# Side-chain swaps in a minibinder against a Vibrio VOC family protein

The target is a VOC family protein from Vibrio, or possibly one domain of it. Its site combines a helix, the strand beside it, part of a second helix and nearby loops.

Target sequence: MLTINSFVLYVENIHVSQTFYSRLFDCEVTLLSPTFASMPLSHSVKLTLKQSDALTPISMVKGGGAELSLSVADGHQLELVYNKWKEMGVDFIQPPMTSVYGLNFVATDPDKHRIRVFISE

Starting minibinder, 75 residues long: GEPELVTEIVRAKGNVVEITYTFKSEEQAKESESKIREIAKDIARYFEKNYSVELSIEHEGNKIILRVRFRDKNQ

Every structure here is a computed prediction, and every outcome comes from scoring its interface rather than from measurement. Each candidate is made from the best design so far and compared with it.

## p.Arg11Asn

What happens when Arg11, in the binder's first strand, becomes asparagine?

The candidate is about level by the score, and the swap is dropped. A long, positive side chain becomes a short, neutral one, but neither this candidate nor the starting design docks reliably enough to compare contacts.

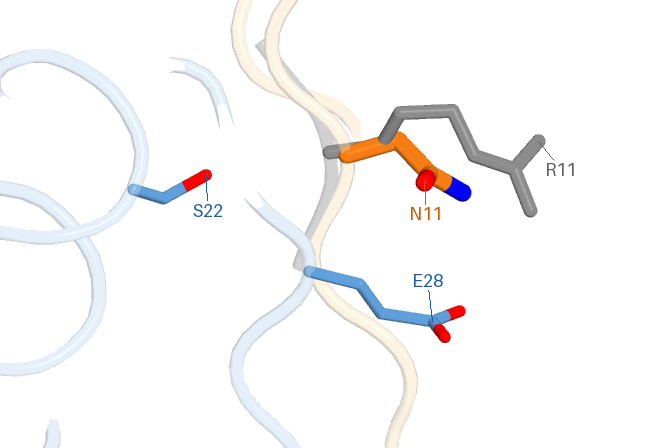
Close-up of p.Arg11Asn, with the old side chain gray, the new one orange, and target Ser22 and Glu28 blue. Dashes in these pictures mark polar contacts in a single prediction; the discussion ignores those that don't recur across predictions.

## p.Phe47Val

How does valine fare in place of Phe47 in the binder's helix?

It is predicted to bind worse, so phenylalanine stays. Valine offers less hydrophobic surface and suits helices less well. Either could matter, but the binder's placement is too uncertain to tell.

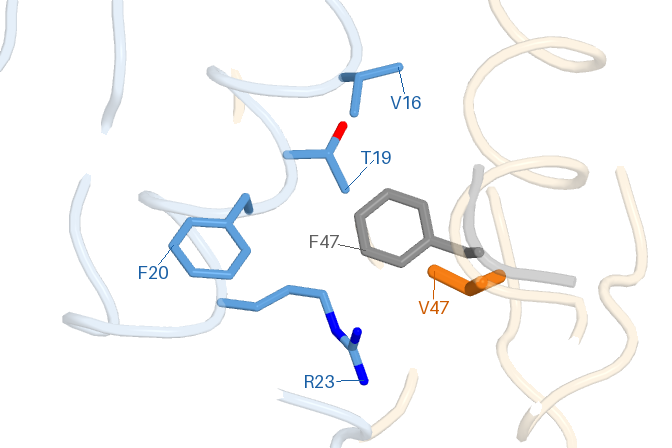
The p.Phe47Val swap beside target Val16, Thr19, Phe20 and Arg23.

## p.Ile39Thr

What does threonine do in place of Ile39, earlier in that helix?

Predicted binding hardly changes, and isoleucine remains. The side chain becomes smaller and more polar, and the binder still finds no settled position on the target.

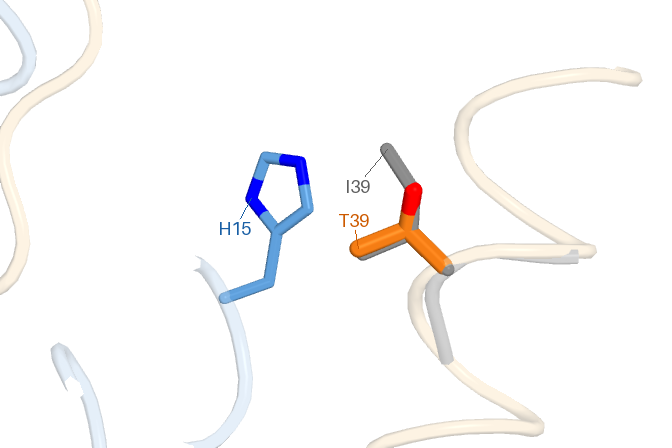
The p.Ile39Thr swap with target His15.

## p.Phe70Glu

What if Phe70, in the binder's fourth strand, becomes glutamate?

The score stays much the same, and the swap is not kept. Replacing a ring with a negative charge is a big chemical change, but with both placements uncertain it reveals little about this position's needs.

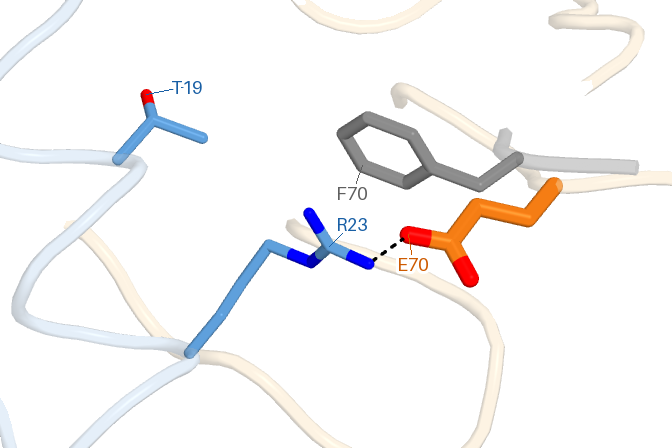
Target Thr19 and Arg23 around p.Phe70Glu.

## p.Ile9Met

How does methionine compare with Ile9 in the binder's first strand?

The two are predicted to bind about equally, so isoleucine stays. A branched hydrophobic side chain becomes a more flexible one, and no dependable interface emerges.

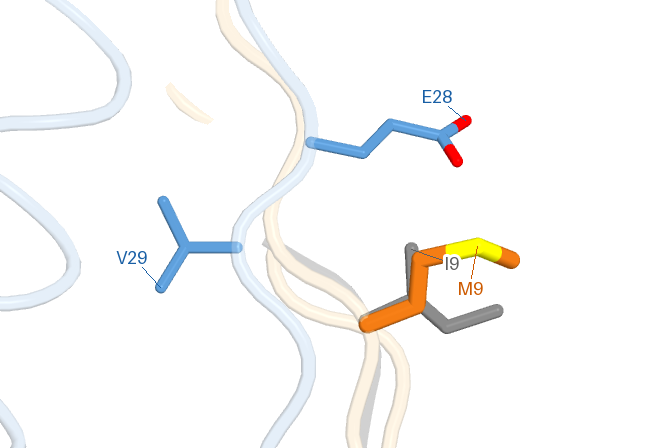
The p.Ile9Met swap near target Glu28 and Val29.

## p.Glu8Leu + p.Phe47Leu

What comes of putting leucine at both binder Glu8 and Phe47?

This candidate is inferior by the score and is set aside. The first strand loses a charge and the helix loses a ring. There are no trustworthy contacts to explain the result, and the swaps' effects cannot be separated.

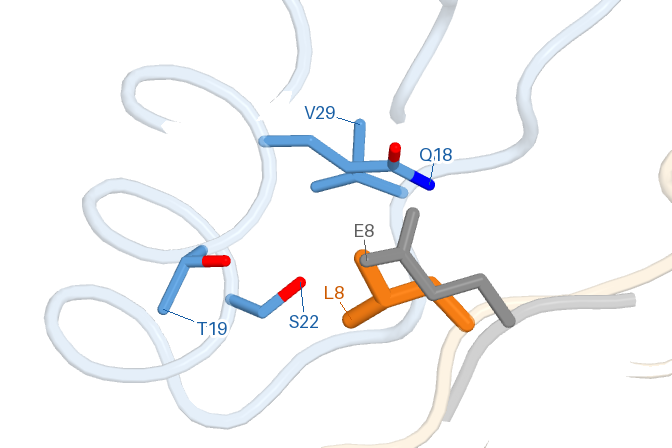
The p.Glu8Leu swap, with the old binder laid onto the new pose, beside target Gln18, Thr19, Ser22 and Val29.

## p.Phe47Gln + p.Tyr51Trp

What if binder Phe47 becomes glutamine while Tyr51, in the following loop, becomes tryptophan?

The pair is predicted to bind worse, and neither swap is kept. Docking remains unresolved. Each candidate lacking Phe47 has fallen behind, which suggests its ring is useful, though the bulky tryptophan may also contribute here.

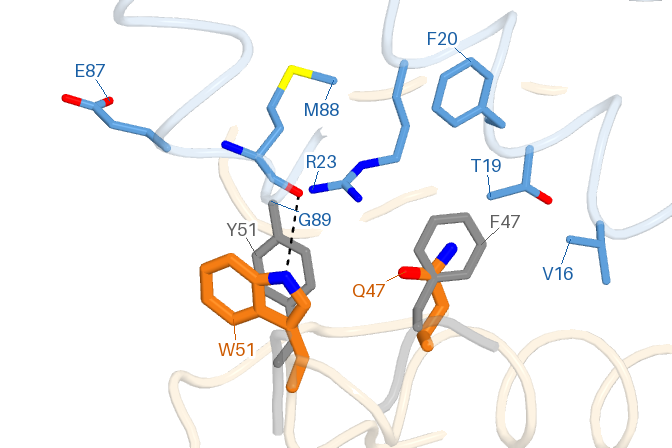
The p.Phe47Gln + p.Tyr51Trp swaps among target Thr19, Phe20, Arg23, Met88 and Gly89.

## p.Tyr51Phe

How does the design respond when binder Tyr51 becomes phenylalanine?

It is predicted to bind far better and becomes the best design so far. The binder now takes a well-defined position, with Phe51 resting against target Met88. Only a hydroxyl group is removed, so a plausible reading is that a nonpolar ring suits this spot beside methionine, where burying a hydroxyl could be costly.

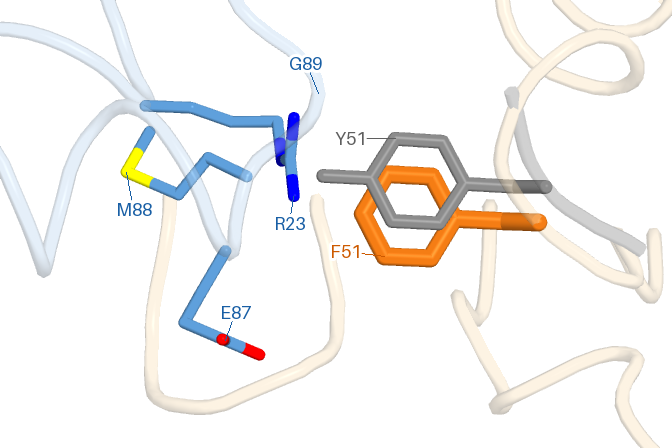
The p.Tyr51Phe swap with target Arg23, Glu87, Met88 and Gly89.

## p.Val10Ala

What follows from changing Val10, in the binder's first strand, to alanine?

The candidate is far superior by the score, and Ala10 is carried forward with Phe51. Both valine and alanine touch target Gln18 and share a backbone-to-backbone hydrogen bond with target Val29, so the contact changes lie nearby.

Binder Ile9 now meets target Thr30, and binder Arg11 gains a salt bridge to target Asp26 and a hydrogen bond to its backbone. Binder Glu8 loses a hydrogen bond to target Gln18, while binder Ala12 loses its packing and backbone hydrogen bond with target Ser22. The smaller side chain may let the strand settle more comfortably along the target.

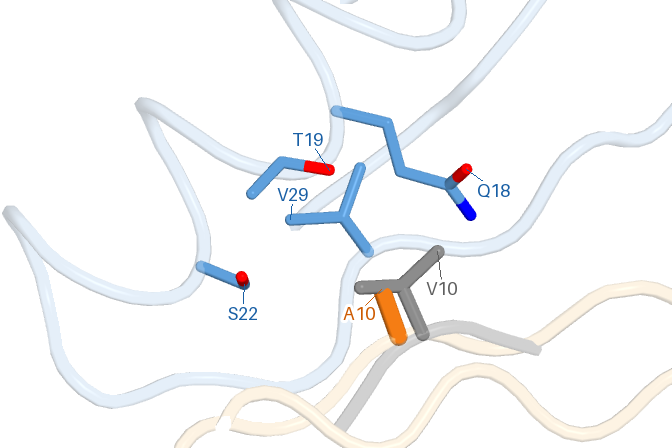
Target Gln18, Thr19, Ser22 and Val29 around p.Val10Ala.

## p.Asp42Thr

What is the effect of threonine at Asp42 in the binder's helix?

Predicted binding is worse, so aspartate stays. Asp42 hydrogen-bonds to target Asn13, whereas threonine only grazes target Asn13 and Val16. Losing that bond may carry a cost in this particular design.

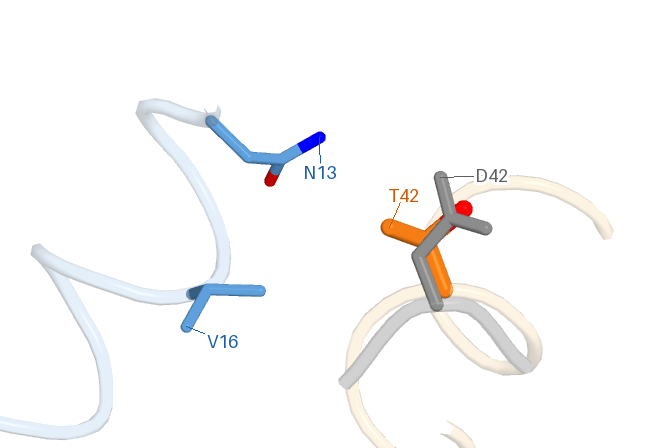
The p.Asp42Thr swap beside target Asn13 and Val16.

## p.Glu8Ser + p.Gln28Asp

How does the binder fare with serine for its Glu8 and aspartate for its Gln28?

It is superior by the score, and both swaps join the best design so far. Glu8 hydrogen-bonds to target His15, lies against target Gln18 and Leu31, and bonds to Gln18 through its backbone. Serine trades these contacts for a side-chain hydrogen bond to Gln18, keeping the backbone pairing with Leu31.

Binder position 28, in the helix, makes no lasting target contact in either form. A short polar residue fitting beside Gln18 is a plausible explanation, but neither swap is tested alone.

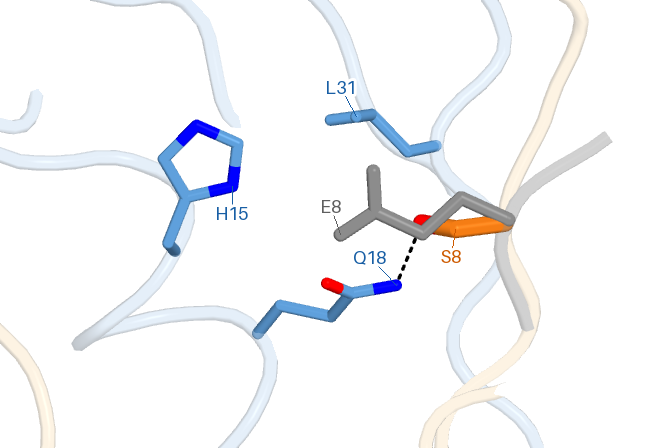
The p.Glu8Ser swap with target His15, Gln18 and Leu31.

## p.Phe70Gln

What does glutamine do in place of binder Phe70?

The candidate is predicted to bind worse and is dropped. Phenylalanine lies against target Arg23. Glutamine instead hydrogen-bonds to Arg23 and to the backbone of target Glu87, while binder Ser8 gains a backbone hydrogen bond to target Gln18. In the docked binder, the ring's packing seems worth more than these bonds, perhaps because polar groups must shed water to form them.

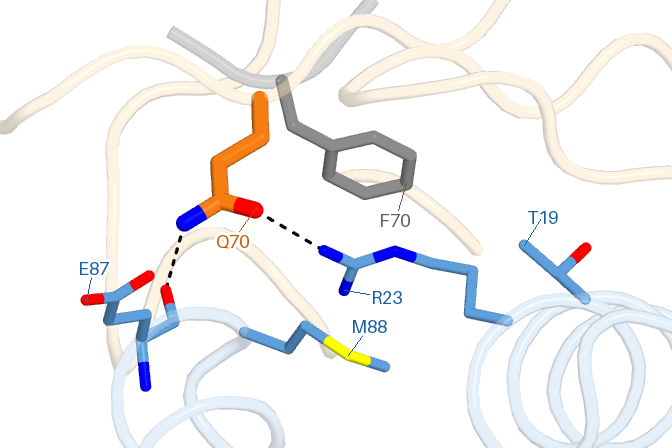
The p.Phe70Gln swap among target Thr19, Arg23, Glu87 and Met88.

## p.Asp42Thr

How does threonine at binder Asp42 fare with Ser8 and Asp28 now in the binder?

This time the score is essentially unchanged, and aspartate is retained. The hydrogen bond to target Asn13 again gives way to faint contact with target Asn13 and Val16. The contacts do not explain the differing outcomes, so the bond's value is uncertain.

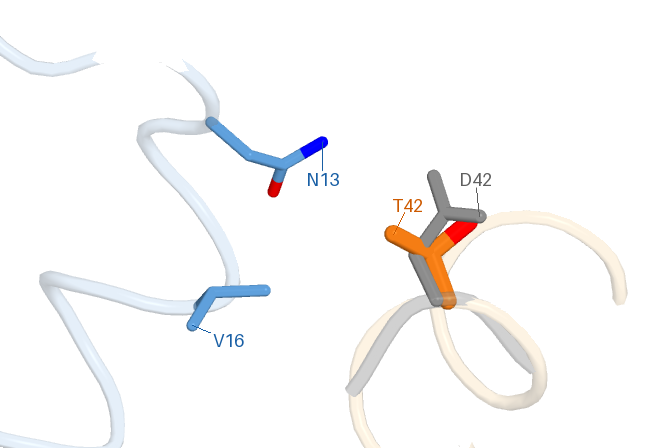
Target Asn13 and Val16 next to p.Asp42Thr.

## p.Ile43Leu

What happens when Ile43, in the binder's helix, becomes its isomer leucine?

By the score, leucine is inferior, so isoleucine remains. Ile43 sits against target His15 and Thr19, while leucine touches target His15 and Val16. Since size and hydrophobicity are similar, shape probably matters: branching close to the backbone may fill the space by Thr19 better.

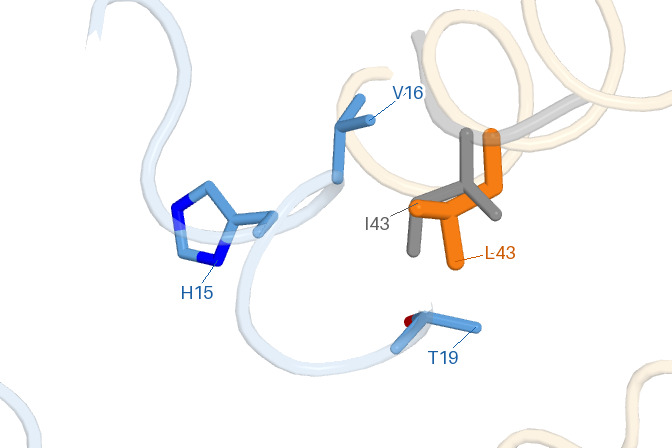
The p.Ile43Leu swap with target His15, Val16 and Thr19.

## p.Ala10Phe

What if binder Ala10 becomes phenylalanine?

Far worse binding is predicted, and alanine stays. Phe10 keeps the contact with target Gln18 and the backbone bond to target Val29, and also reaches target Thr19, but binder Ser8 loses its hydrogen bond to Gln18. Alanine outperforms both valine and phenylalanine, suggesting that bulk here disturbs the strand's fit against the target helix.

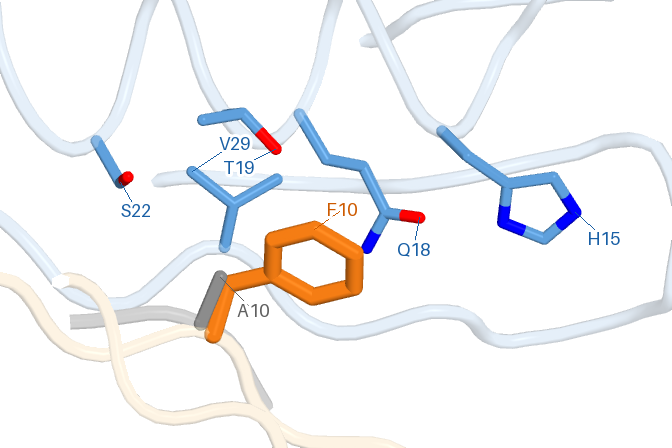
The p.Ala10Phe swap among target His15, Gln18, Thr19, Ser22 and Val29.

## p.Val17Asn + p.Ile19Thr

What comes of asparagine at Val17 and threonine at Ile19, in the binder's second strand?

Predicted binding is about the same, and neither swap is adopted. Val17 touches target Thr19 and Arg23; asparagine keeps the first contact and exchanges the second for a hydrogen bond to target Ser22. Binder Ile19 only brushes target Gln18 and Thr19, and its replacement brushes just Gln18.

Elsewhere, binder Phe47 gains contact with target Arg23, and binder Phe51 loses contact with target Gly89. The gains and losses may cancel.

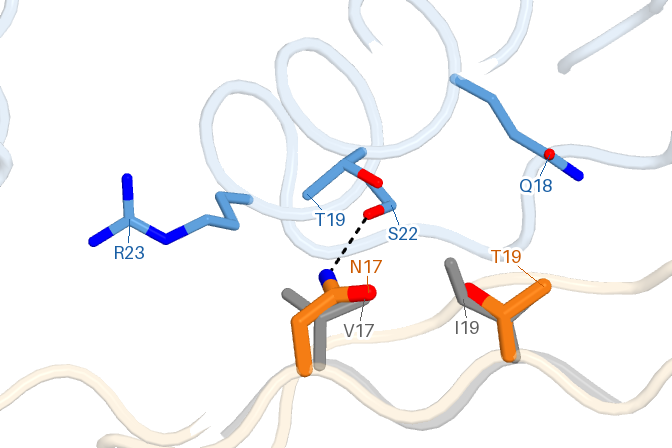
The p.Val17Asn + p.Ile19Thr swaps near target Gln18, Thr19, Ser22 and Arg23.

## p.Glu8Ser + p.Val10Ala + p.Gln28Asp + p.Tyr51Phe

The best design overall carries these four swaps. It has a confidently modelled interface and is predicted to bind far better than the start.

Final sequence: GEPELVTSIARAKGNVVEITYTFKSEEDAKESESKIREIAKDIARYFEKNFSVELSIEHEGNKIILRVRFRDKNQ

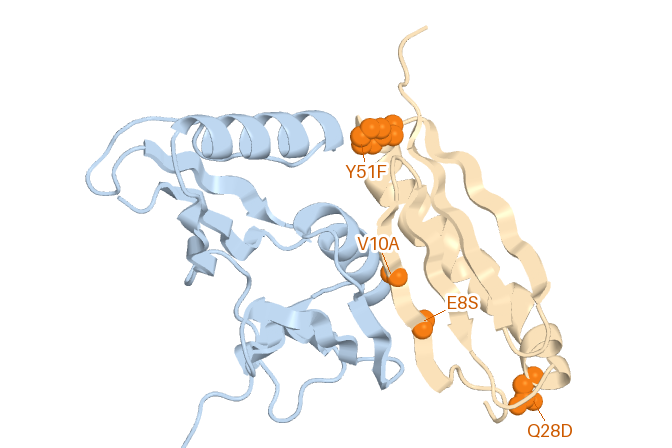
The whole final complex, with the target pale blue, the binder pale orange and the side chains that differ from the start as orange spheres.

## What does this target want from a binder?

The predictions favor a binder strand paired with the target's strand, joining the backbones of binder Ser8 and Ala10 to target Leu31 and Val29, respectively. Position 10 does best with a small side chain, and a short polar one at position 8 appears to suit target Gln18. Alongside them, binder Thr7 bonds to the backbone of target Leu31, and binder Ile9 lies against target Glu28 and Thr30.

They also favor hydrophobic cover over the target's helices. Binder Ile43 fits against target His15 and Thr19, and binder Tyr46 against target Val16 and Pro110. Phenylalanine is preferred at binder position 47, on target Thr19 and Phe20; at 51, on target Met88 and Gly89; and at 70, on target Arg23. Binder Asp42 supplies a hydrogen bond of uncertain value, while binder positions 17 and 19 tolerate the polar pair tried.

The predictions argue against bulk at binder position 10, leucine at 43, losing the ring at 47, tyrosine's hydroxyl at 51, and trading the ring at 70 for hydrogen bonds.